Nanobody design against a bacterial ferredoxin

The starting design was a 118-residue nanobody (VHH), modelled against a bacterial ferredoxin with all three CDRs and part of its framework at the interface. All structures and binding effects described here were computed, and however plausible, they remain unmeasured predictions.

Target sequence: MARGQNEFTTDPKSKVKIKVINELCISAGTCIIKAPGTFDLDEAGIAYVKDGTWDDALDIIEAAKSCPTTAIIIEDMNGNQIWPAKKE

Starting nanobody sequence: QVKLEESGGGLVQAGGSLRLSCAASGRTFSDLAFGWFRQTPGKERELVAAINTEGDNIHYADSVKGRFTISRDNAKSTVYLQMNSLKPEDTAVYYCAALDRYRYRRYWGPGTQVTVSS

Here is the predicted structure of the unmutated complex.
Amino acid sequence: MARGQNEFTTDPKSKVKIKVINELCISAGTCIIKAPGTFDLDEAGIAYVKDGTWDDALDIIEAAKSCPTTAIIIEDMNGNQIWPAKKE
Amino acid sequence: QVKLEESGGGLVQAGGSLRLSCAASGRTFSDLAFGWFRQTPGKERELVAAINTEGDNIHYADSVKGRFTISRDNAKSTVYLQMNSLKPEDTAVYYCAALDRYRYRRYWGPGTQVTVSS
Repeated sequence: MARGQNEFTTDPKSKVKIKVINELCISAGTCIIKAPGTFDLDEAGIAYVKDGTWDDALDIIEAAKSCPTTAIIIEDMNGNQIWPAKKE
Repeated sequence: QVKLEESGGGLVQAGGSLRLSCAASGRTFSDLAFGWFRQTPGKERELVAAINTEGDNIHYADSVKGRFTISRDNAKSTVYLQMNSLKPEDTAVYYCAALDRYRYRRYWGPGTQVTVSS
């Protein structure tokens, strides 16, 4: 399992946690376009979170929003879900 | 628990058009995102197009941009792929996939053959 796949990961600079839901990732690559310092695809075409310094939190959230299948979950540091919005 | 069935495939001459349909049943259609994939023998399936739950986030593979259009009709529980300006390279089995962000599940249809002759 690559970093952030089916489990939350965080970066000391960033104020967000990231989890990629592997089953929902369709390899569209939109997250990499929006946050290339944070996301890449593994050899199976599933998004993962890179080592090193991530993009800014707002760019990471926009990258998650760009996923057409909503495969990327974003939480704040307290575990409150920022994206996707919770169902009513 | 989601059942998908594609239809509308067939044989068409290069430059022609086809419209694929994917009928979904077994779960609330409006909770699902969808993708169309295609596969040729000996290759991995590839993403063609995707549409989110709300219908306002649409993605196309570079090879089909400007030629293919994905859409959804929640009232009919059906997803469409309008394929225009077809090329022999578009020949493949086309699969519909449903993505349930609440149960973290992906579902596949059995596929429909599209053959584009020169």

Residues are numbered sequentially along each chain, without an antibody numbering scheme. The nanobody's CDR3 lay across target Ile21 to Ile26 and reached target Thr69, Thr70 and Lys87. CDR2 gathered around target Pro68 through Ala50, Asn52 and Asn57, while its His59 touched target Ala28. In CDR1, Asp31 formed a salt bridge with target Lys87, and Ala33 rested against target Thr69. Framework residues Phe37 and Leu47 covered target Ile26, with Leu47 also meeting target Ala28.

Each mutant carried one change to the nanobody and was compared with the parent, meaning the best design up to that point.

1. The change p.Asn57Trp, in CDR2, was predicted to be severely damaging. Asn57 had hydrogen-bonded to the backbone of target Lys65 and Ser66 and rested against target Pro68. The mutant could not be placed reliably on the target. Tryptophan is much bulkier and lacks the amide, so it probably could not reproduce that close polar fit.

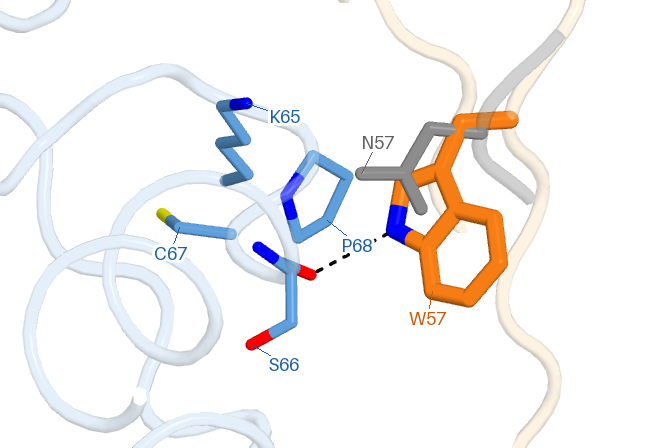
Close-up of p.Asn57Trp near target Lys65, Ser66, Cys67 and Pro68, with the old side chain in gray, the new one in orange and target residues in blue. Throughout, dashed lines are the polar contacts of just the one model drawn; a bond that most other predictions lack is treated as absent in the text.

2. With p.Asn57Asp, predicted affinity decreased sharply, and again no trustworthy binding mode emerged. Aspartate is nearly the same size as asparagine, but it is negatively charged and has no side-chain hydrogen bond donor. This suggested that the backbone at target Lys65 and Ser66 called for a neutral donor, and that matching the size was insufficient.

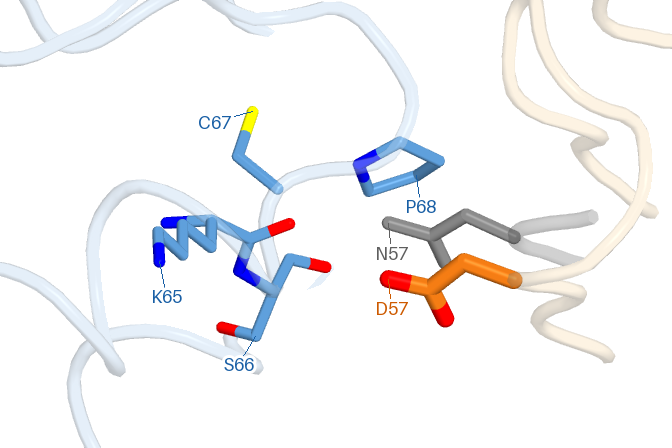
The p.Asn57Asp change beside target Lys65, Ser66, Cys67 and Pro68.

3. In CDR3, p.Leu99Arg caused a large decrease in predicted affinity. Leu99 had nestled among target Leu24, Ile26 and Thr69, a mostly nonpolar patch, whereas the mutant had no dependable position on the target. Burying a charged guanidinium group there would probably have been costly.

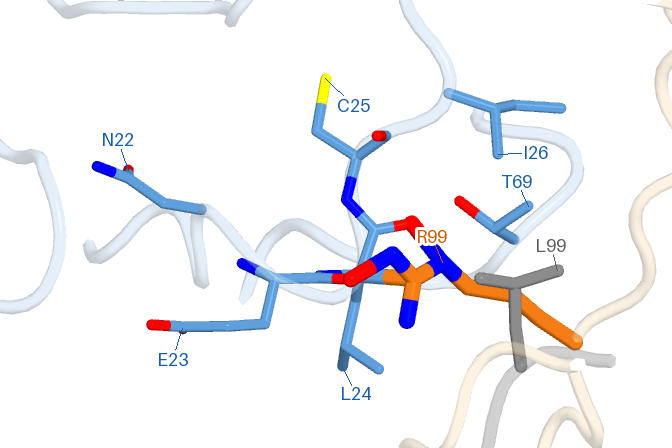
The p.Leu99Arg change with target Asn22 through Ile26 and Thr69.

4. The change p.Leu99Asn was predicted to be highly damaging. It too left the binding mode uncertain. Asparagine resembles leucine in outline but is polar, so hydrophobic contact with target Leu24 and Ile26 seemed to matter, beyond simply avoiding a charge.

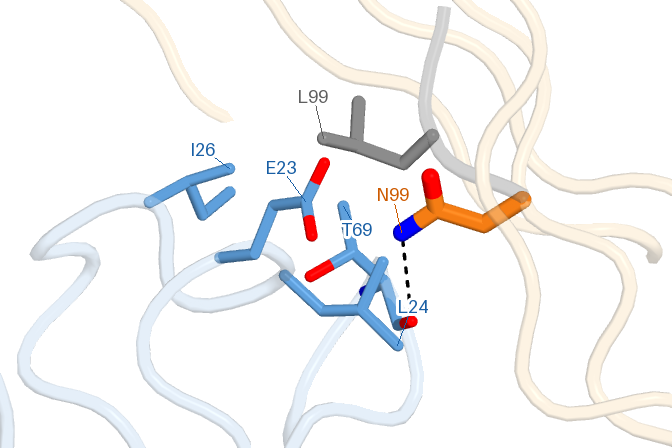
Position 99 in p.Leu99Asn, alongside target Glu23, Leu24, Ile26 and Thr69.

5. Predicted affinity increased with p.Leu99Phe. Phenylalanine touched the same target residues as leucine had: Leu24, Ile26 and Thr69. Its broad ring kept the position hydrophobic and may have covered the patch more completely. This mutant became the parent.

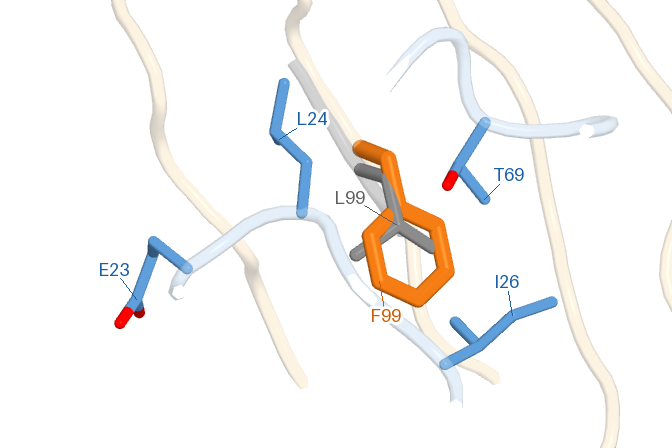
The p.Leu99Phe change among target Glu23, Leu24, Ile26 and Thr69.

6. In CDR1, p.Asp31Glu was predicted to be tolerated, performing about as well as the parent. Glutamate preserved the salt bridge that aspartate had made with target Lys87. The flexible lysine, which sat in a loop, could presumably accommodate the extra methylene group. With no clear gain, the parent kept Asp31.

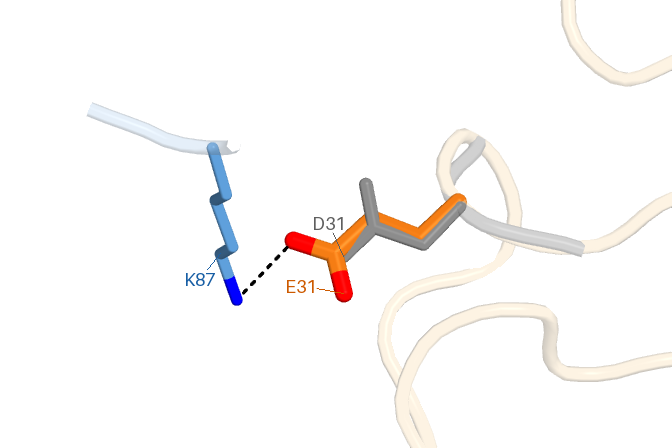
The p.Asp31Glu change next to target Lys87.

7. The CDR3 change p.Tyr104Thr decreased predicted affinity. Threonine still touched target Ile21, as tyrosine had, and nanobody Arg101 picked up a contact with target Pro84. The contacts therefore did not explain the decrease, and the parent was retained.

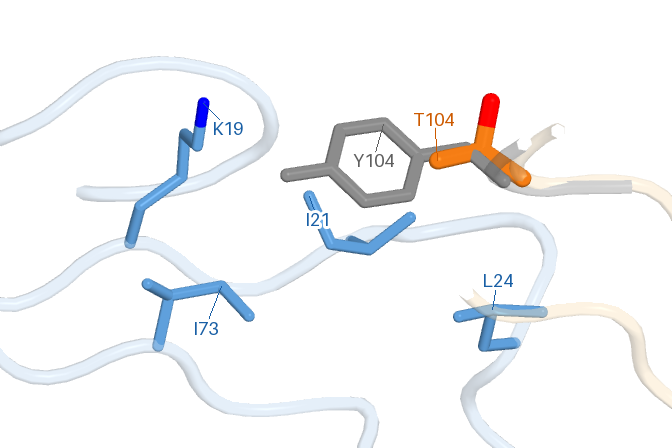
The p.Tyr104Thr change near target Lys19, Ile21, Leu24 and Ile73.

8. The change p.Tyr104Asn was predicted to be advantageous. Asparagine also lay against target Ile21, so the contacts could not distinguish it from tyrosine or threonine. An aromatic ring was evidently dispensable, yet being small and polar was not enough, given the threonine result. Asparagine may have suited the local shape of CDR3 better. The new parent carried p.Leu99Phe/p.Tyr104Asn.

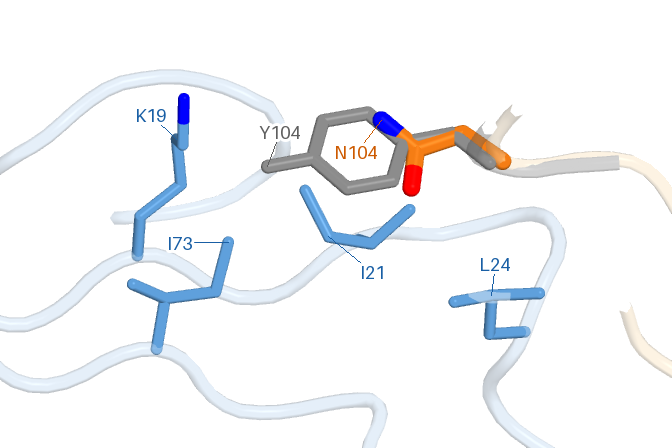
Position 104 in p.Tyr104Asn, with target Lys19, Ile21, Leu24 and Ile73.

9. In CDR2, p.Asn52Arg increased predicted affinity. Asn52 had only rested against target Pro68. Arginine kept that contact, reached target Trp83 and hydrogen-bonded to the backbone of target Lys65 and Cys67, while nanobody His59 gained a contact with target Pro68. A long side chain tipped with donors probably suited this spot because it could lie along the nonpolar rings and still reach backbone carbonyls. The change was carried forward, giving the parent p.Asn52Arg/p.Leu99Phe/p.Tyr104Asn.

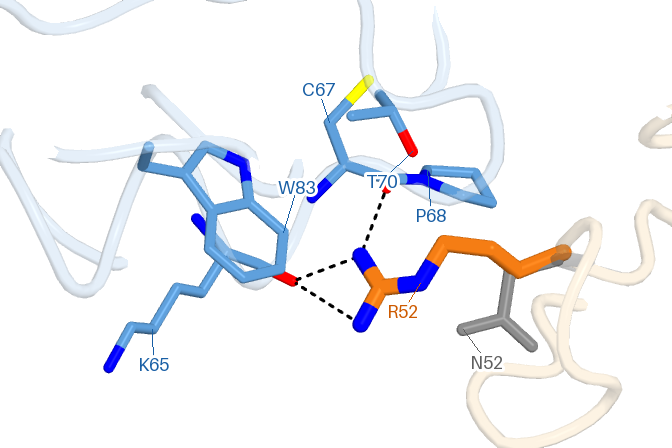
The p.Asn52Arg change with target Lys65, Cys67, Pro68, Thr70 and Trp83.

10. Predicted affinity decreased steeply with p.Arg106Leu, in CDR3. Arg106 had lain against target Glu23 and hydrogen-bonded to the backbone of target Glu23 and Cys25. A leucine side chain cannot make such bonds, and the mutant yielded no reliable complex. The arginine therefore appeared to anchor this end of CDR3.

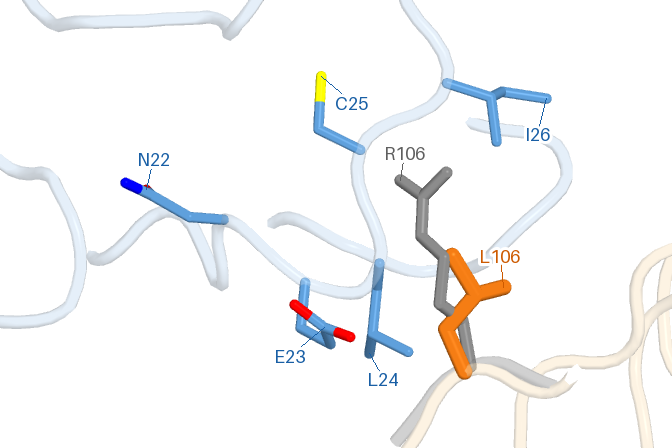
The p.Arg106Leu mutant laid onto the parent's pose, beside target Asn22 through Ile26.

11. The change p.Phe99Ile was predicted to be strongly damaging. Isoleucine still met target Leu24, Ile26 and Thr69. Elsewhere, nanobody Arg106 lost its packing against target Glu23, though it kept its hydrogen bonds, and nanobody Arg101 gained a contact with target Pro84. Hydrophobicity alone thus seemed insufficient at position 99: the smaller, beta-branched isoleucine may have filled the space poorly and shifted the loop.

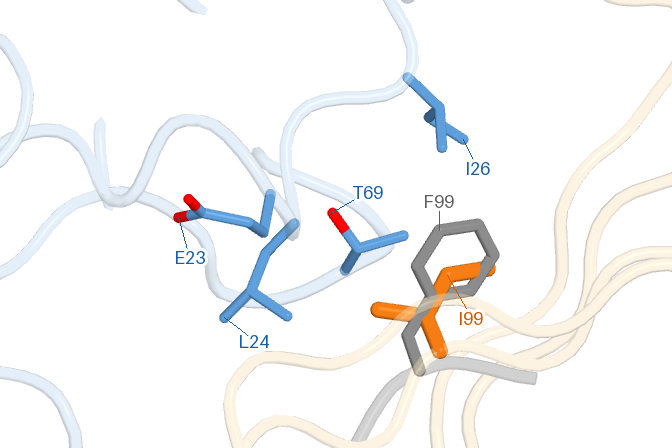
The p.Phe99Ile change among target Glu23, Leu24, Ile26 and Thr69.

12. A large decrease in predicted affinity followed p.Tyr102Glu, in CDR3. Tyr102 had leaned against target Lys87, but glutamate made no lasting contact with the target. Although an acid might seem a natural partner for lysine, no new salt bridge held. The ring had probably offered a surface for the lysine's aliphatic chain, while nanobody Asp31 already paired with its charge.

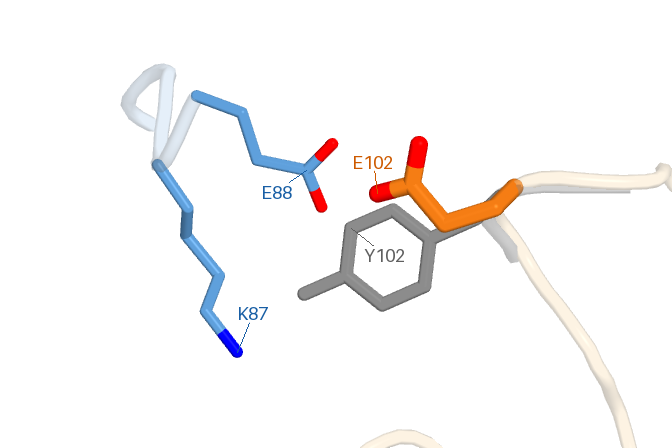
The p.Tyr102Glu change near target Lys87 and Glu88.

13. In CDR1, p.Asp31Asn was predicted to be very damaging. The salt bridge with target Lys87 disappeared, and asparagine found no stable partner on the target. Nanobody Arg101 gained a contact with target Pro84, which did not make up the loss. Since glutamate had been tolerated, negative charge appeared to matter more than length at this position.

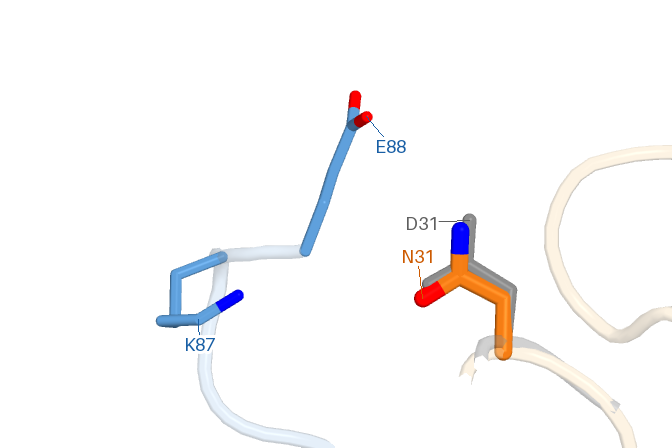
Position 31 in p.Asp31Asn, with target Lys87 and Glu88.

14. With p.Arg105Asp, in CDR3, predicted affinity decreased greatly. Arg105 had only grazed target Glu23 and Leu24, yet the mutant could not be modelled on the target with any certainty. Such slight contacts did not account for so large an effect. Losing a positive charge near target Glu23, and adding a negative one, may have contributed.

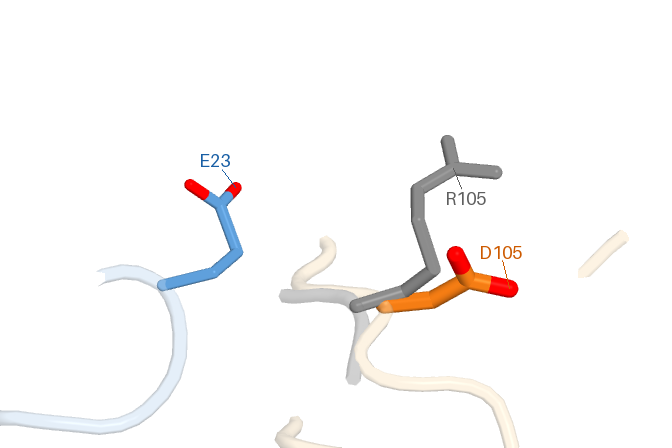
The p.Arg105Asp mutant laid onto the parent's pose, near target Glu23.

15. The change p.Arg105Tyr was predicted to be severely damaging. The nanobody sat differently on the target, and tyrosine made no persistent contact in place of arginine's light touch on target Glu23 and Leu24. Because tyrosine is neutral, repulsion could not explain both results at this position. Arg105 may instead have helped through longer-range attraction or by supporting the shape of CDR3.

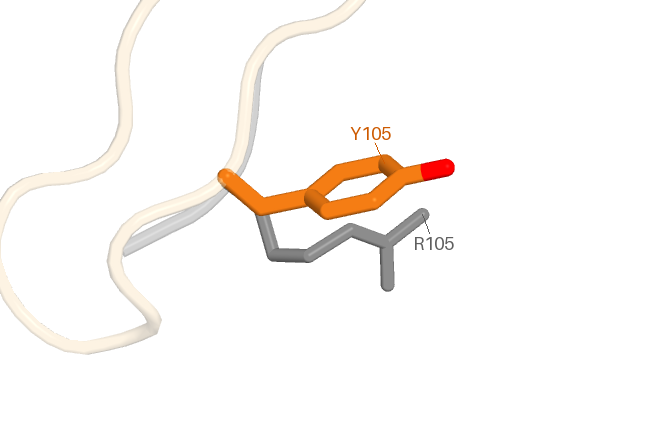
The p.Arg105Tyr change, with the parent laid onto the new pose and no target residue close enough to be drawn.

16. In CDR3, p.Arg101Leu brought a large decrease in predicted affinity. Arg101 had both rested against target Thr70 and hydrogen-bonded to it. Leucine kept the packing and added a contact with target Leu24, but the hydrogen bond was gone. The extra nonpolar contact apparently could not replace that bond or the positive charge, so the parent kept Arg101.

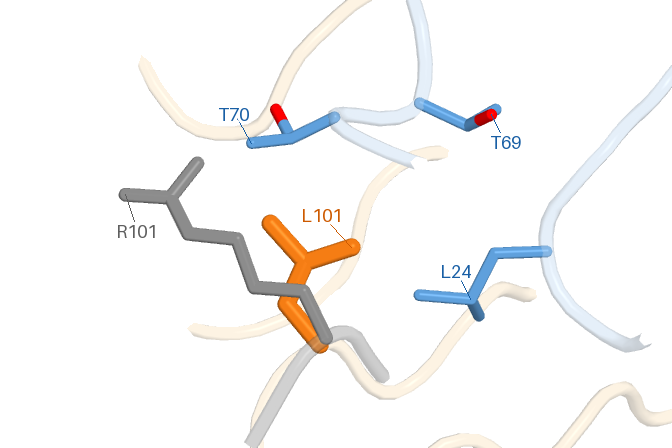
The p.Arg101Leu change beside target Leu24, Thr69 and Thr70.

The best design overall was mutant 9, p.Asn52Arg/p.Leu99Phe/p.Tyr104Asn. Its predicted affinity was far higher than that of the starting design, and its interface was modelled with confidence.

Final nanobody sequence: QVKLEESGGGLVQAGGSLRLSCAASGRTFSDLAFGWFRQTPGKERELVAAIRTEGDNIHYADSVKGRFTISRDNAKSTVYLQMNSLKPEDTAVYYCAAFDRYRNRRYWGPGTQVTVSS

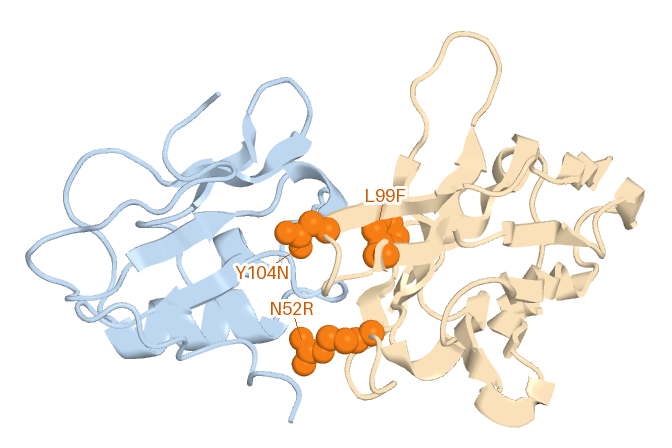
The whole final complex, with the target in pale blue, the nanobody in pale orange and the side chains that differ from the start as orange spheres.

Against this target, the predictions favored a hydrophobic center surrounded by specific polar contacts. Nanobody position 99, facing target Leu24, Ile26 and Thr69, did best with phenylalanine, while arginine, asparagine and isoleucine all fared poorly. The nearby framework contacts from Phe37 and Leu47 persisted but were never varied.

Around that center, the predictions favored hydrogen bond donors in the nanobody: Arg52 and Asn57 for the target backbone from Lys65 to Cys67, Arg106 for the backbone of target Glu23 and Cys25, and Arg101 for target Thr70. Target Lys87 was best served by an acid at nanobody position 31, either aspartate or glutamate, together with the ring of Tyr102. Asparagine was preferred at position 104 and arginine at 105, for reasons the contacts left open.

The changes to avoid, according to the predictions, were neutralizing position 31, placing an acid at 57, 102 or 105, introducing a bulky ring at 57 or 105, and exchanging Arg101 or Arg106 for leucine. Keeping the same target neighbors, or gaining another, did not by itself ensure higher predicted affinity; shape, charge and hydrogen bonding all appeared to count.